Let's begin with a methionine. It sits on a strand of our target, a phage tail protein, beside a leucine and a phenylalanine, and together they offer a greasy patch to a 73-residue minibinder.

Here is the target: MSYGLQVVNDSGAISLDSEYARLCVFHKGTYNSGASVVFQNVVDTQEPPLVFIRPPNNGSLIQLGVLLEGSAGAWTGATVTSGQVHSGNIFVAAFSSKPLSTYGLRMWGADGKQIFDSAVQAAVFTRVAQNWTFTHAEQSGQGLITNWYSVPLNYALGDYLMINNARMPMMAGNNESRGTGLRYDFPAGLIRFSVTTVTNPTYFSLSAVFGKLAV

And here is the starting binder: SREGIKYLRELREELLSNDELTVEDILDYIQEAVNYLQPFGNRSLFEILADISREVFLKKFGIKVRVEVFKNN

Folding the sequences together gives this model.
């Protein structure tokens, strides 16, 4: 079990038993970077919802960020930000035990097996990558040093990357804040993470969290 | 409401006329309709959607599905 800058590793693991809140999908669709995605269902959690994206492999490096719209108790949308214009698939989820809707439909086939339940829109975490490989450091001006780290992208697995941590400040071991950057590197087949600070950064476990829509 | 009825009529036409839709595509459309109809707060619109669902599965796939509208607490 890891803690700190690792997002949702222990508490974000989806339990299939009824003892825990489920990771419920509040929006599914597409996005264009820089444009607001208005959620199909307002997310009423105190914590910000989790934003998962899957841009198409277009052979380019895609810098990532996300801005959430609304506030605690009423999250209404998100804007995926980037250094490059791009589009892709998105889903938005949060831990909730509340029904997402007042009415729904259930459907069963001729054999009596259930084939559809509109209330069962869930997601699952598929993997967490924590073993970052340091690749290089570079001077970034004003005495800043940017350290670069990578993990395998494994795009063929078809899952989505959680991007909530793409631009989150990190605290160093000495409580010094650090700038961060998350990106897809499709040519290299990697997820890359950067940390920029004025001091020699203490290694700190970082998490790339992936998920998919449950059927 | 008249807006909800119009939406459902257009949905029915699309689902019946598009020969390239799979079962999964149709279920995605039905989910989208469930989401769209929520603000109207009108069970009868969901019952119409249920009727459309039964008709579409029967006419396009030869499958008699049982469909129930439910209300969450």

Every structure and binding change you will hear about is a computational prediction, not an observation.

That methionine is the target's M107. The binder covers it with side chains from its second and third helices, while its strand pairs backbone to backbone with target G104, R106 and W108. Each variant edits the binder and is compared with the reference, our best design so far.

We evaluate F70→Y, which is predicted neither to help nor to hurt binding. This strand residue keeps its backbone bond to target G104, and the new hydroxyl brings hydrogen bonds to target D117 and the A119 backbone. Lost packing elsewhere, including binder F57 against target M107, may offset that. We keep the starting design.

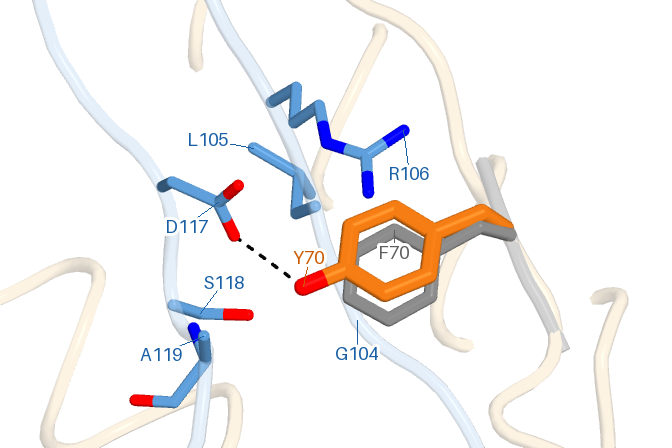
F70→Y near target R106, D117 and A119, with the old side chain gray, the new one orange and the target's residues blue. These views use one predicted model apiece and draw its polar contacts as dashes; some don't hold up in repeat predictions, and the text doesn't count them.

The binder is altered by I30→P/V34→I/R66→L/E68→Y, and its predicted grip loosens. The model cannot place it reliably. Proline is a plausible culprit, since it disrupts helices and replaces an isoleucine resting on target M107 and F116, but the edits come together.

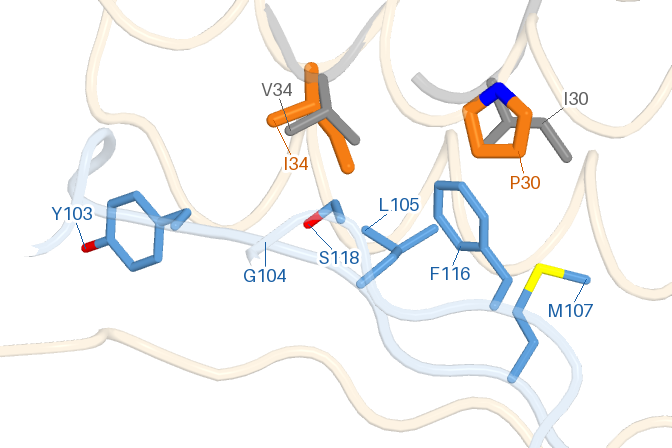
I30→P/V34→I laid onto the reference pose, near target M107, F116 and S118.

For N72→K, the computed call is unfavorable. The asparagine, in the binder's tail, touches target P99 and bonds to the backbone of S101 and T102. With lysine no dependable pose emerges, perhaps because this design needs that short polar anchor.

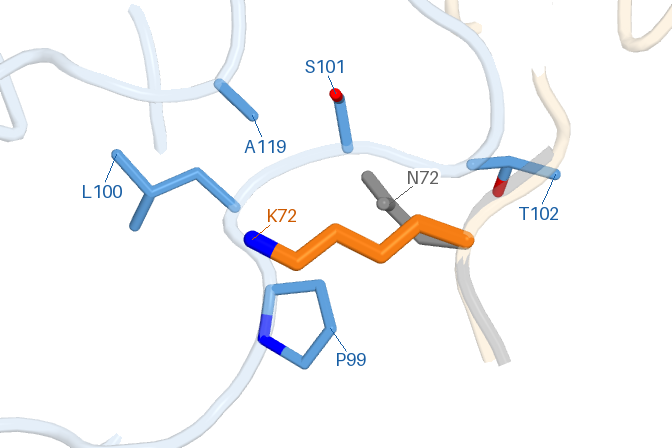
N72→K laid onto the reference pose, beside target P99, S101 and T102.

We evaluate F57→L/R66→S/V67→L/F70→N, which is predicted to hurt binding and leaves the docking uncertain. The original residues cover target L105, M107 and W108, so giving up aromatic rings and a long arginine may strip away too much packing.

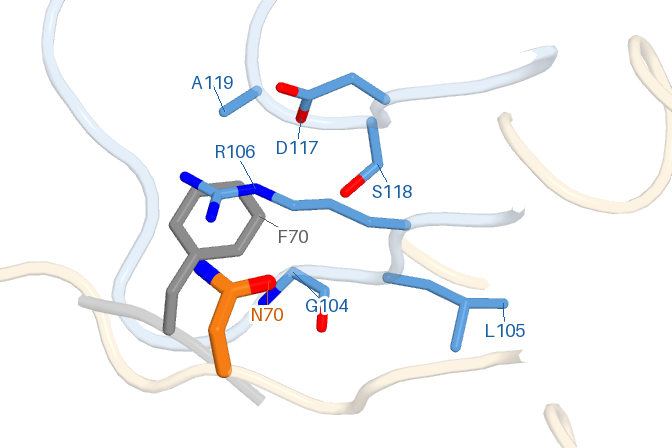
F70→N near target G104, L105 and R106.

The binder is altered by E32→I/I63→E/F70→Y/N72→K, and its modelled grip tightens. Positions 32 and 63 have no steady contact beforehand. Now I32, on the second helix, lies against target V25, H27, K28 and Q40, with its backbone bonded to N41, and E63, in a loop, bonds to the target's A110 backbone. Y70 again reaches target D117, while K72 packs against target T102 and Y103, despite the like charge of R22 nearby.

Neither Y70 nor K72 helps the starting design alone, which points toward the other edits or the combination. This variant becomes the reference.

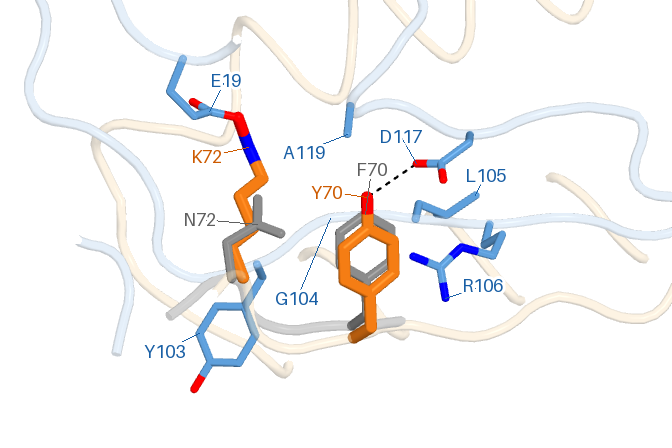
F70→Y/N72→K near target Y103, R106 and D117, with the old binder laid onto the new pose.

For K71→V, the predicted effect on binding is favorable. This strand position gives up target T102 but stays against Y103. Valine's branched shape suits a strand and may sit more comfortably on that ring than a flexible, charged lysine. We carry it forward.

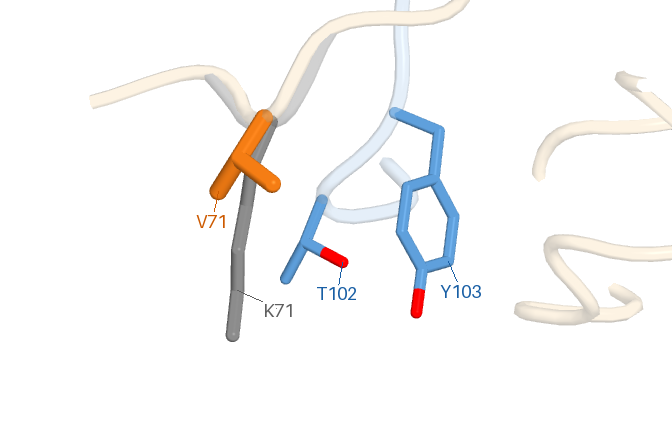
K71→V beside target T102 and Y103.

We evaluate K72→N, which hurts computed binding. Asparagine regains hydrogen bonding to target S101, but the lysine's packing on T102 and Y103 goes, as do distant contacts such as binder D25's salt bridge to target K28. Notice that the preference has reversed since the starting design, so it appears to depend on the rest of the binder. Lysine stays.

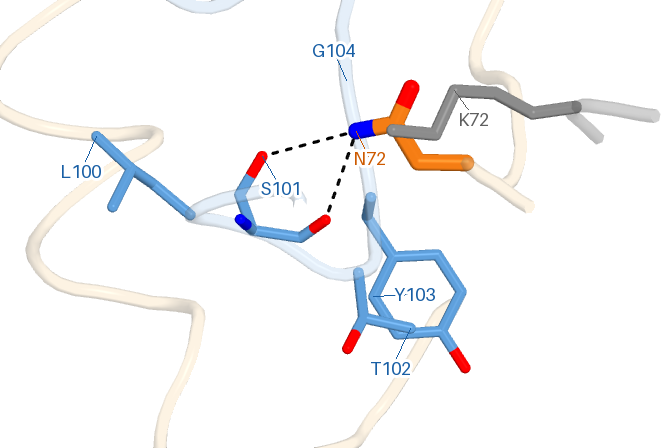
K72→N near target S101, T102 and Y103.

The binder is altered by E63→Q, and its expected grip slackens. Glutamine is about the same size, yet it makes no lasting contact where glutamate bonds to target A110. A charged carboxylate is probably the better partner for that backbone.

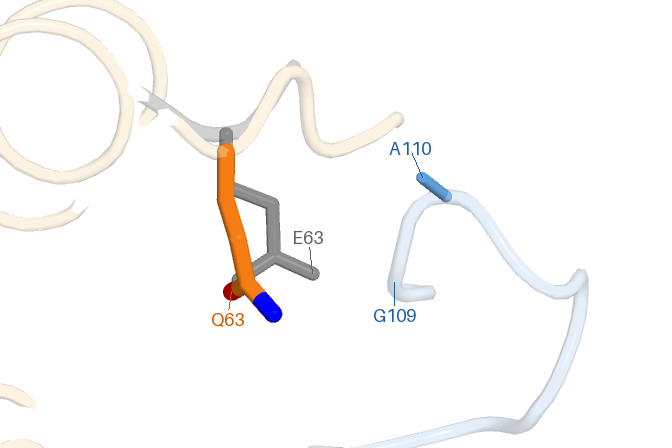
E63→Q beside target G109 and A110.

For D28→I, the model's call is favorable. This second-helix residue gives up a salt bridge to target K28 but still packs against that lysine and L213, and now reaches V215. Binder I32 also shifts from target K28 to F26. Covering nonpolar surface seems worth more here than pairing charges, and this is our new reference.

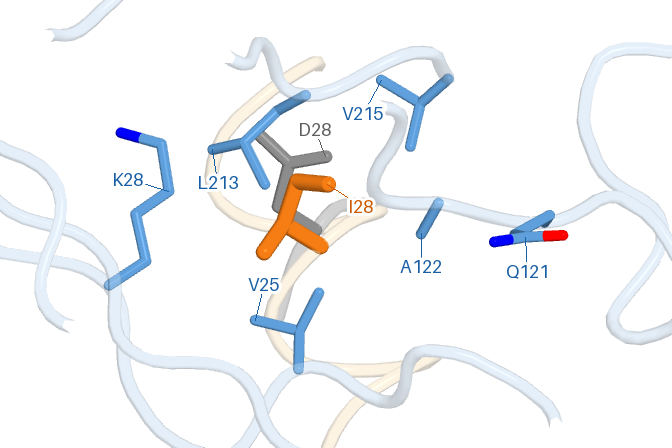
D28→I among target K28, L213 and V215.

We evaluate D25→M/L27→Y/I30→L/R43→Y, which is predicted to hurt binding badly, with no trustworthy pose. It removes the charge paired with target K28, reshapes the packing on M107 and F116, and replaces the arginine lying on Y103. Any of these could be responsible.

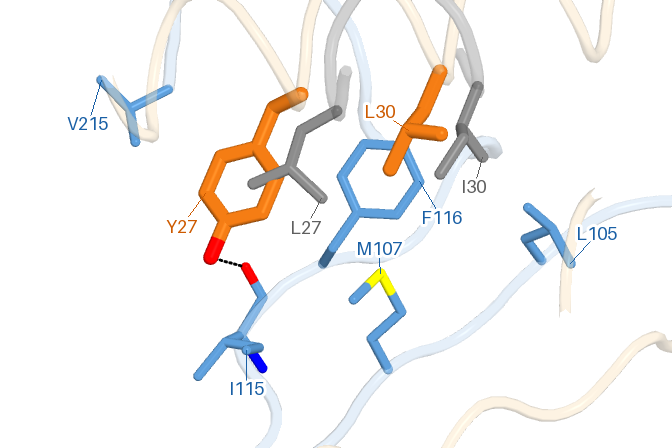
L27→Y/I30→L near target M107 and F116.

The binder is altered by E24→L/K64→S/R66→E/V69→T, and its predicted grip loosens sharply. L24 spreads over target L213, A214 and V215, position 64 still only grazes A110, and E66 keeps its contacts with W108. However, T69 leaves target Y103, and binder I30 comes off M107. Those losses may outweigh the added packing, though no edit is isolated.

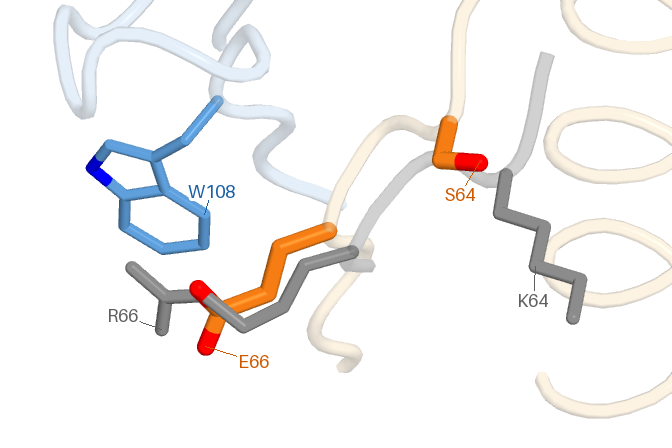
K64→S/R66→E, with target W108 shown.

For E68→Y, the computed verdict is neutral. Either residue bonds backbone to backbone with target R106 and leans on W108, so the ring seems to add little. We keep glutamate.

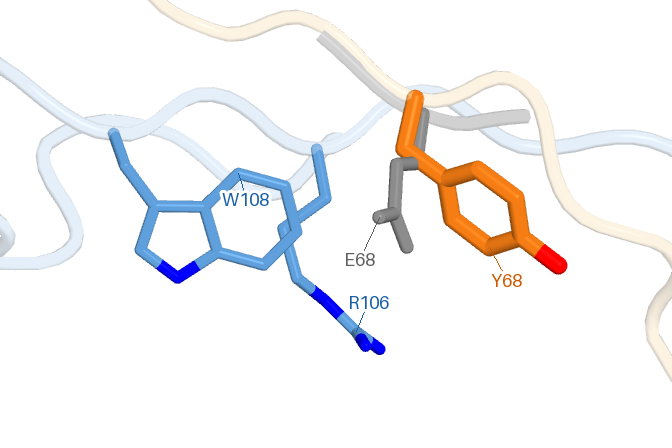
E68→Y beside target R106 and W108.

We evaluate E63→D, which leaves predicted binding about the same. The shorter acid loses the packing on target A110 but retains the hydrogen bond to its backbone. Alongside the glutamine result, this suggests that charge matters more than length. The reference stands.

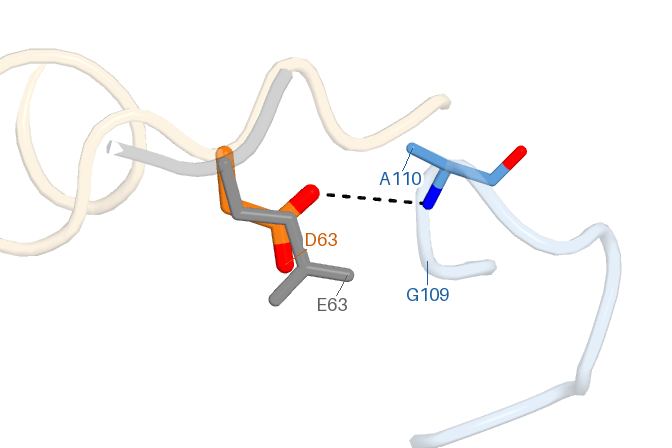
E63→D beside target G109 and A110.

The binder is altered by Q38→K/V69→A/Y70→W/V71→G, and its modelled grip weakens greatly. No convincing complex forms. The edits shrink the valines against target Y103 and replace the side chains bonding to S101 and D117. Glycine may also destabilize the binder's strand, but we cannot apportion the blame.

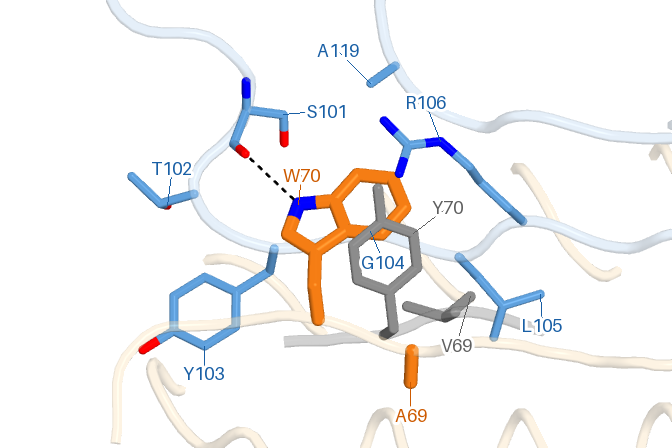
V69→A/Y70→W near target Y103, L105 and R106.

For I28→D/I32→E/N42→E/Y70→F, the prediction is strongly unfavorable, and the pose is unresolved. Acids return where isoleucines cover the target around V25 and V215, another appears near Y103, and the hydroxyl bonding to D117 disappears. The loss agrees with the earlier preference for I28, without isolating it.

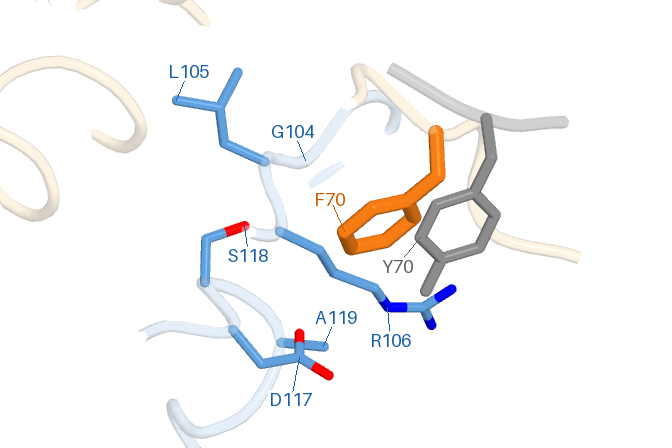
Y70→F near target R106 and D117.

We evaluate F46→L, which is expected to hurt binding severely. On the third helix, leucine still touches target Y103 and adds G104, so local contacts hardly explain the drop. Farther away, the binder's Y7, D25 and I28 lose contacts with target N41 and K28. Perhaps the phenylalanine helps hold the whole binder in position.

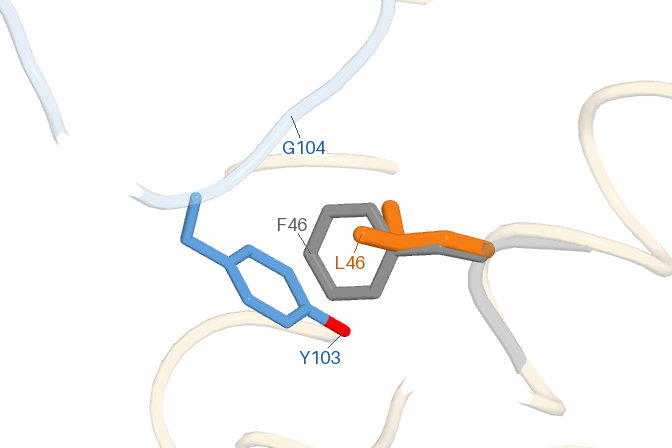
F46→L near target Y103 and G104, with the old binder laid onto the new pose.

The best design therefore carries D28→I/E32→I/I63→E/F70→Y/K71→V/N72→K. It is predicted to bind far better than the start, with a confidently modelled interface.

Here is its sequence: SREGIKYLRELREELLSNDELTVEDILIYIQIAVNYLQPFGNRSLFEILADISREVFLKKFGEKVRVEVYVKN

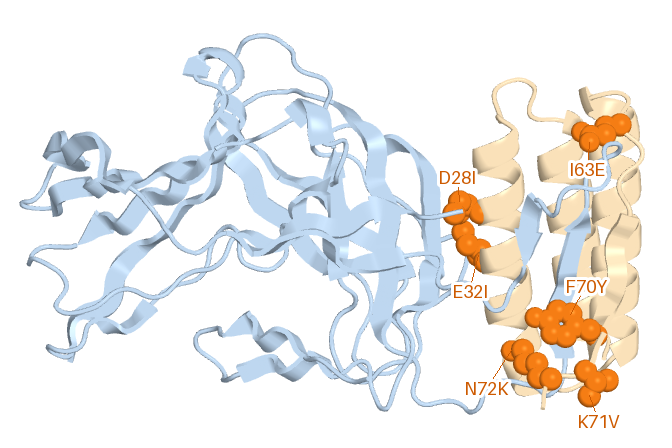
The whole final complex, with the target pale blue, the binder pale orange and the side chains that differ from the start as orange spheres.

So what does this target want? The predictions favor a binder strand paired along target T102 to W108, with nonpolar residues such as binder L27, I30, F57 and V67 covering target M107 and its neighbors. Against target Y103, they favor phenylalanine at binder position 46 and valine at 71, and probably at 69. They favor isoleucine at 28, against target L213 and V215, and, less certainly, at 32, near target V25.

At the edges, they favor an acid at binder position 63 for the target's A110 backbone, and lysine at 72, though only in the later design. Tyrosine at 70 reaches target D117 without a clear gain of its own, and 68 accepts glutamate or tyrosine. Avoid leucine at 46, glutamine at 63 and aspartate at 28. And be wary of proline in the contacting helix or glycine in the strand, remembering that those warnings rest on grouped edits.